The target was the PTS lactose/cellobiose transporter subunit IIA from Sneathia: MTYEEISEKAMELIMCSGESKVHSMNAIKASKEYDFDTAKEEIKKANKAFSNAHEIQNELLTEETKTGKSLTNILMVHAQDHLSMALMLKDNAIEIIDVYKKIKELEEKI

The starting design was an 84-residue minibinder: SSEMFEEAKELIREIARSGEMSAPMKKFVLGMGEFFMARTDEERKRLAKELVEEAEKLLRDNVKSERGRRILKMILKHLRRAAQ

Here is the predicted structure of the unmutated complex.
């Protein structure tokens, strides 16, 4: 792959990762208002955006393993940071939604 | 907005296809990544203002593809709204 092709993939990873992060944050925001239907829909969108980013990463890993040639540069490292942060936020958003469900359940018992 | 995510991804594909992956364009795309992750309204507005100036310069100096110019103009419209 050329530097330009690697740059394109890195930037696509950043955009898809950003999309996933925004949907995860939207899910948290909705759960704070006990809007769990919206929260669930936002997580589905976060999962889809993350899946798109993960497919790009899998293509790069396959290419590097097949050729034995590194695809890593500073731009790609930055893109991988975005991907890792998106995964962590998505997983944490799911847990935060569950916490707000429990809070609402407890409030209803009062 | 979800429209701006799709527009940004389409822009990346168009500039790669047209050979217009310049240093200013890479800077702009990275800035959009930061804009989407802005932590405060103040930071979001500041980044939007910077991105408006960068997009205007790209339209003047770097993006020749008619499709690329149309996509960038759509993004610029959204950025101007965010900068208000």

The target site was helical, with a nonpolar stretch (M11, I14, M15, G18, V22 and L75) accompanied by acidic residues (E4, E8, E12 and E19), Y3, K21 and several histidines. The binder engaged it through helices 1 and 2 and the loop between them. All structures and binding effects were computed, and confirming them would require experiments. Each mutant was compared with the parent sequence, meaning the best design up to that point.

F5N/I12D, when placed in the parent sequence, shifted predicted binding very unfavorably. On binder helix 1, F5 had rested against target G18, E19 and V22, and I12 against target M11 and E12. The mutant could not be placed reliably on the target. Both replacements exchanged nonpolar surface for small polar groups, and D12 probably brought negative charge near target E12. Neither was kept.

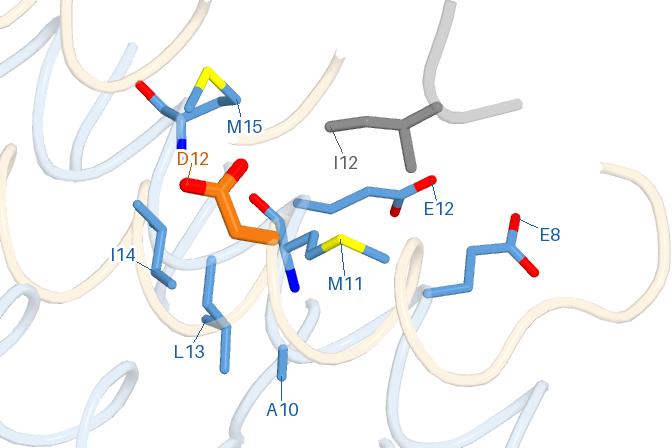
I12D laid onto the parent pose, with the old side chain gray, the new one orange and target residues, including E8, M11, E12 and M15, blue. These views use one predicted model apiece and draw its polar contacts as dashes; the text counts only contacts that most of the models share.

The predicted affinity of L30V/M32N, set against the parent sequence, came out about even. On binder helix 2, L30 had packed against target L75, whereas the smaller valine only grazed I14, L75 and H78. Binder position 32 brushed target M15 as either methionine or asparagine, suggesting a peripheral role. The parent sequence was retained.

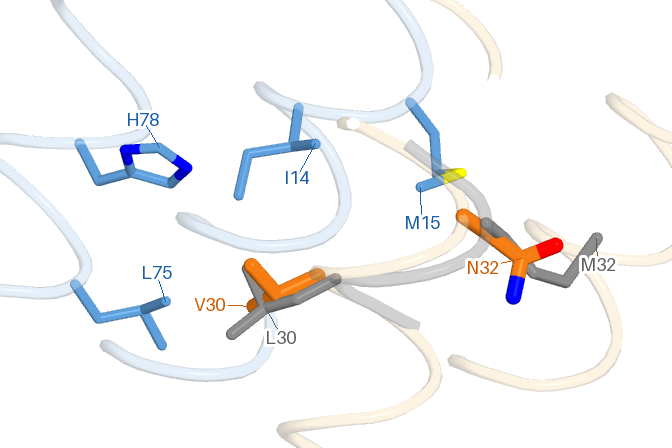
L30V/M32N with target I14, M15, L75 and H78.

Once I12L/N62D was introduced, the modelled interaction weakened. No dependable pose was obtained, and the mutant was discarded. Binder I12 had lain against target M11 and E12, while N62, on helix 3, had no consistent target contact. Since leucine preserves hydrophobicity, side-chain shape may have mattered at position 12, although an indirect effect of N62D was not excluded.

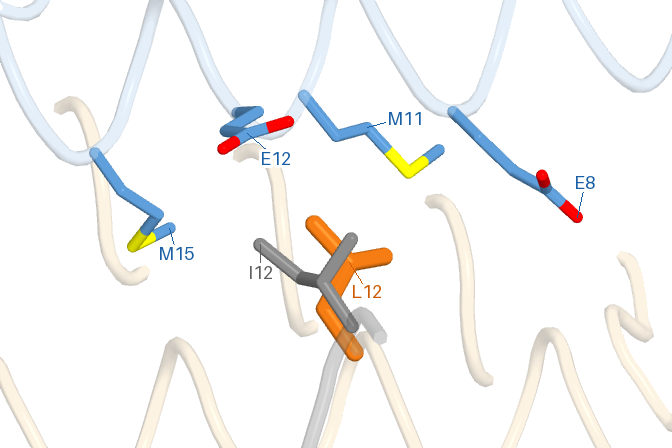
I12L with target E8, M11, E12 and M15.

For the binder in complex with the target, E6K/V29S was predicted to be a strongly affinity-reducing change. Binder E6 had sat near the like-charged target E19, so lysine might have relieved a repulsion. Serine, however, removed the nonpolar side chain with which V29, on helix 2, had met target M11. That loss may have outweighed any electrostatic benefit, but the pose was uncertain. Both replacements were dropped.

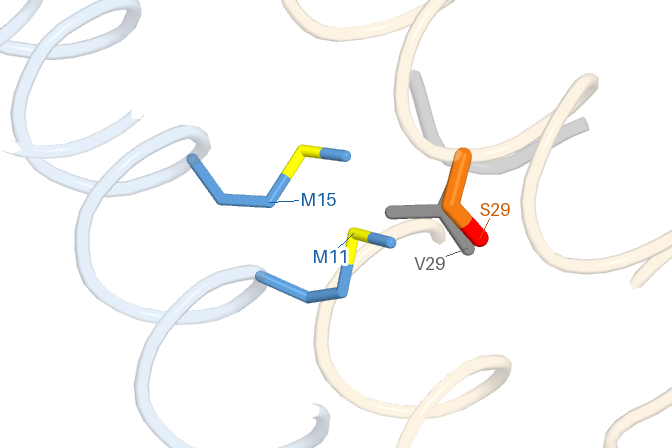
V29S with target M11 and M15.

The M21G/V29D mutant was predicted to bind far worse. It had no well-defined pose and was set aside. Binder M21, in the loop, and V29 had both covered target M11; glycine offers no side chain for this, and aspartate is costly to bury. Both polar replacements of V29 thus accompanied large losses, suggesting a need for nonpolar contact, though neither was tested alone.

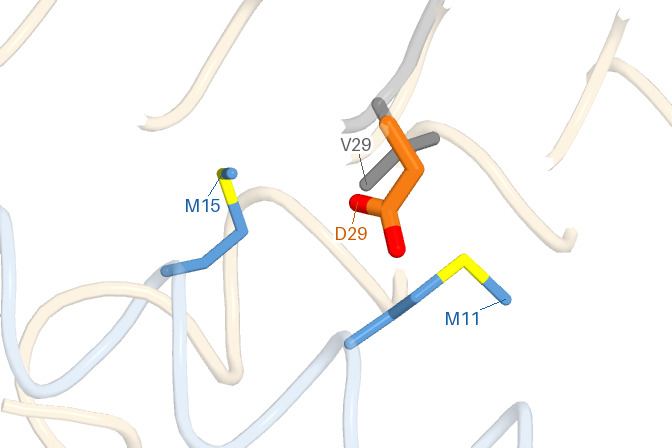
V29D laid onto the parent pose, with target M11 and M15.

Placing K26Y/E34N in the parent sequence shifted computed binding unfavorably. On binder helix 2, K26 had leaned on target M11, presumably through its aliphatic stem, while E34 only skimmed target H78 and H82. A rigid ring may have fitted less well than flexible lysine, but without a reliable pose the cause remained open. The parent sequence stood.

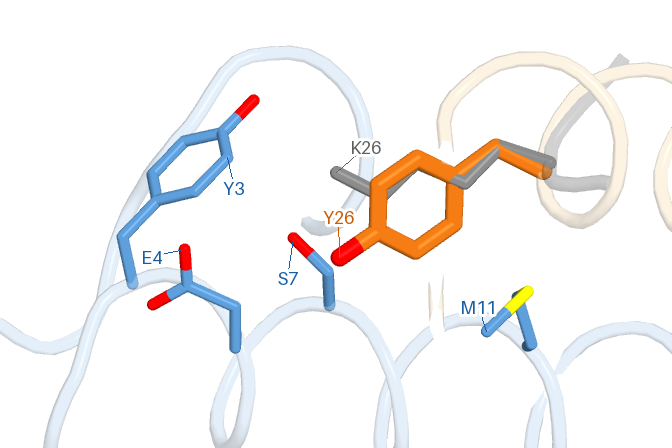
K26Y with target Y3, E4, S7 and M11.

The predicted affinity of S2D/L30I came out ahead of the parent sequence. Binder S2, at the start of helix 1, had lacked a steady partner, whereas D2 hydrogen-bonded to target H23, a pairing well suited to a carboxylate. I30 preserved the packing against target L75. Elsewhere, binder M21 gained contact with target E4, and binder F36 with target V22. The new hydrogen bond was a plausible contributor, and both replacements were carried forward.

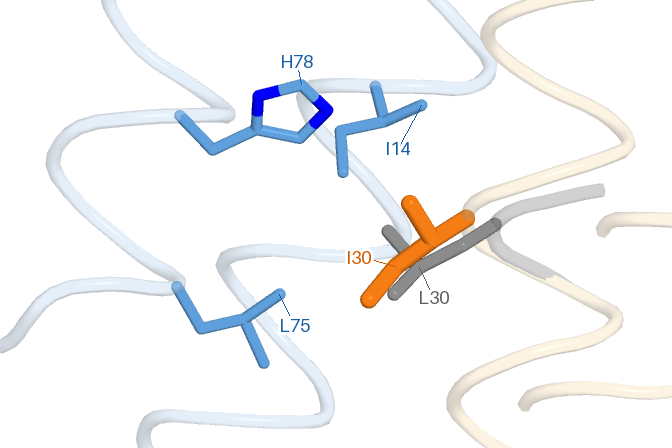
L30I with target I14, L75 and H78.

With F5W/K26S introduced, the modelled interaction weakened sharply. Binder F5 had contacted target E19 and V22, and binder K26 target M11, but the mutant had no trustworthy placement. Tryptophan may have been too bulky for its site, or serine too short to reach M11. Neither was retained.

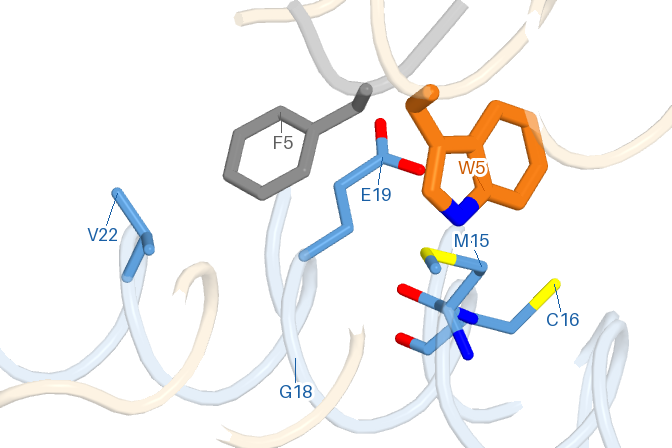
F5W with target M15, C16, G18, E19 and V22.

F5E/G33D was computed to be a strongly affinity-reducing change. It put a carboxylate where binder F5 had met target E19 and V22, and another where G33, on helix 2, had lightly touched target I14, M15 and H82. Charge repulsion and burial of acidic groups were plausible causes, although the bound arrangement was unresolved. The mutant was discarded.

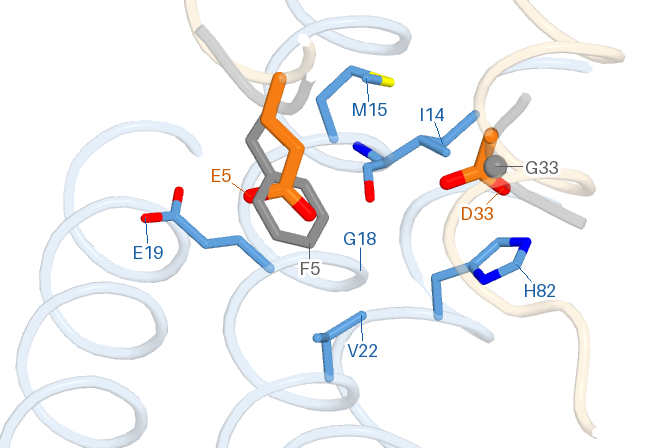
F5E/G33D with target I14, M15, G18, E19, V22 and H82.

The G33S/M37E mutant was predicted to bind better. On binder helix 2, M37 had packed against target K21, H82 and M85; E37 kept the K21 packing and added a salt bridge to that lysine. S33 made the same light contacts as glycine. Binder R13 regained a salt bridge to target E12, while packing was lost between binder M21 and target E4 and E8, and between binder I30 and target L75. Charge pairing apparently outweighed these losses, and both replacements entered the parent sequence.

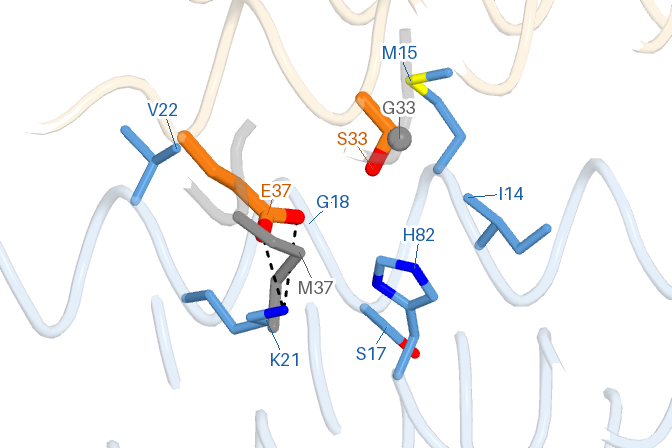
G33S/M37E with target I14, M15, G18, K21, V22 and H82.

D2S/E37M, when placed in this parent sequence, shifted predicted binding unfavorably. Both replacements restored starting residues. S2 lost the hydrogen bond to target H23, and M37 lay against target K21 and H82 without a salt bridge. The result supported the value of these polar interactions without separating them, and D2 and E37 stayed.

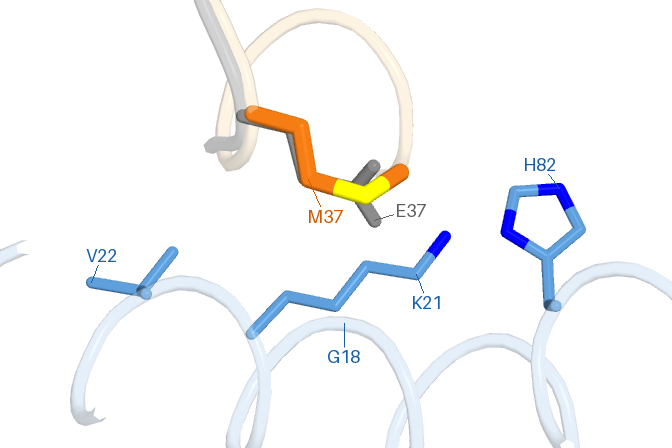
E37M with target G18, K21, V22 and H82.

Set against the parent sequence, the computed affinity of F5Y/I30R came out far behind. Binder Y5 formed a hydrogen bond to the backbone of target G18 and still contacted G18 and E19, but lost the packing that F5 had made with M15 and V22. R30, like I30, only grazed target L75 and H78. Lost ring packing or a charge beside L75 may have been responsible, and neither replacement was kept.

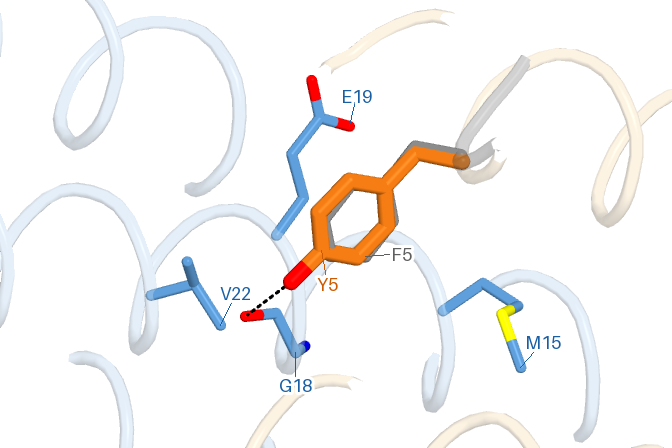
F5Y with target M15, G18, E19 and V22.

Once D2L/K26N was introduced, the predicted interaction weakened. Binder L2 rested against target H23 without hydrogen-bonding, and N26 kept contact with target M11 but lost the hydrogen bond that K26 now made to target Y3. The salt bridge from binder R13 to target E12 also disappeared. New packing of binder M21 and I30 against target S7 and M11, respectively, apparently did not compensate. The mutant was set aside.

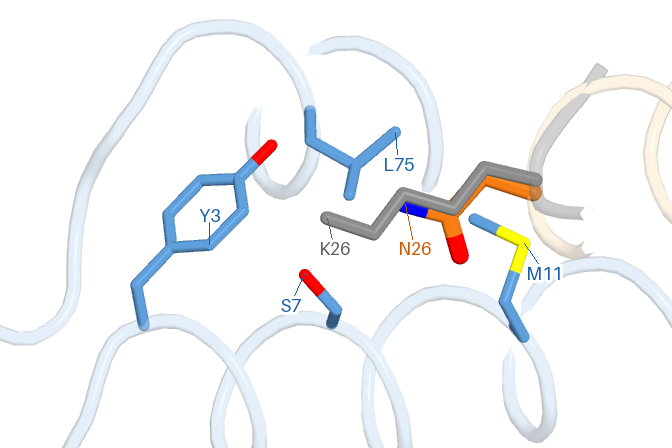
K26N with target Y3, S7, M11 and L75.

In the modelled complex, K26F/E37F was a strongly affinity-reducing change. Phenylalanine could reproduce neither the hydrogen bond from binder K26 to target Y3 nor the salt bridge from binder E37 to target K21. Those losses or the added bulk may explain why no reliable pose emerged. The parent sequence was retained.

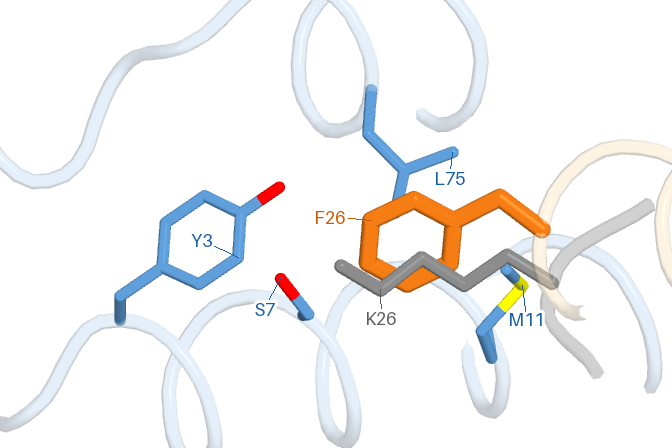
K26F with target Y3, S7, M11 and L75.

The D2M/R39A mutant was predicted to bind worse. Binder M2 traded the hydrogen bond to target H23 for packing against V22 and H23, while A39, in a loop, lost the light contact of R39 with target M25. Binder F36 also ceased packing against target M15. Nonpolar contact again seemed a poor substitute for the D2 hydrogen bond, and the mutant was dropped.

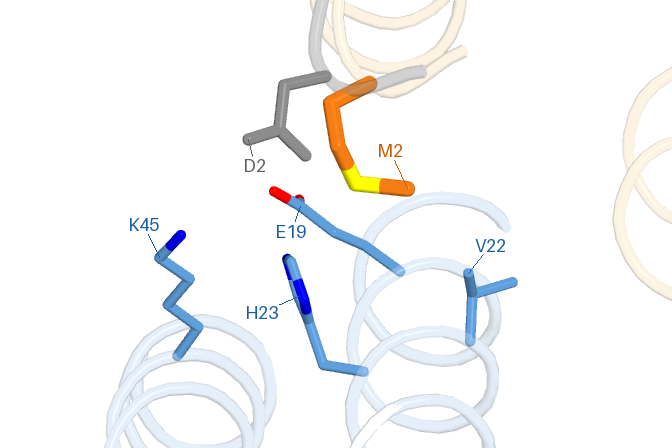
D2M with target E19, V22, H23 and K45.

M21L/F36L, when placed in the parent sequence, shifted predicted binding favorably. In the binder loop, M21 had packed only against target M11, whereas L21 also reached E4 and S7. On helix 2, L36 merely brushed target M15 and V22, giving up the firmer contact of F36 with M15. Binder I30 regained packing against target L75, and binder E37 gained it against target G18. A better-fitting loop or a small settling of helix 2 could account for the gain, and both replacements were kept.

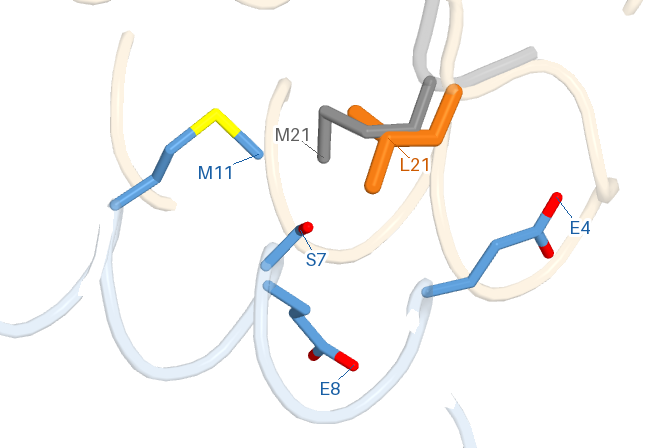
M21L with target E4, S7, E8 and M11.

The best design, S2D/M21L/L30I/G33S/F36L/M37E, was predicted to bind far better than the starting design: SDEMFEEAKELIREIARSGELSAPMKKFVIGMSEFLEARTDEERKRLAKELVEEAEKLLRDNVKSERGRRILKMILKHLRRAAQ

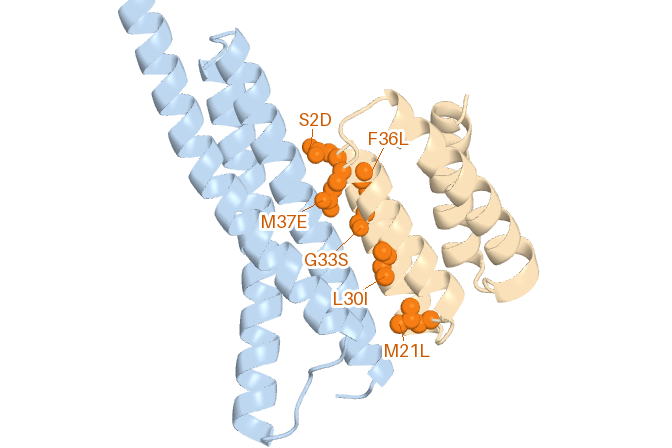
The whole final complex, with the target pale blue, the binder pale orange and side chains that differ from the start as orange spheres.

Because replacements came in pairs, preferences at single positions remained inferences. The predictions favored a nonpolar center of closely fitted side chains: binder F5 over target M15, G18, E19 and V22, binder I12, L21 and V29 around target M11, and an aliphatic residue at position 30 near target L75. Around this center they favored polar partners, with binder D2 and K26 hydrogen-bonded to target H23 and Y3, and binder E37 paired with target K21. Binder K9 and R13, which were never varied, formed salt bridges to target E19 and E12. Asparagine at binder position 32, serine at 33 and leucine at 36 were accommodated.

The predictions disfavored mutants with polar or acidic residues at binder positions 5, 12 and 29, arginine at 30 or aspartate at 33, and those that gave up D2, K26 or E37. Even the conservative replacements F5Y, F5W and I12L appeared only in mutants with weaker predicted binding, so the predictions favored preserving side-chain shape as well as hydrophobicity at these positions.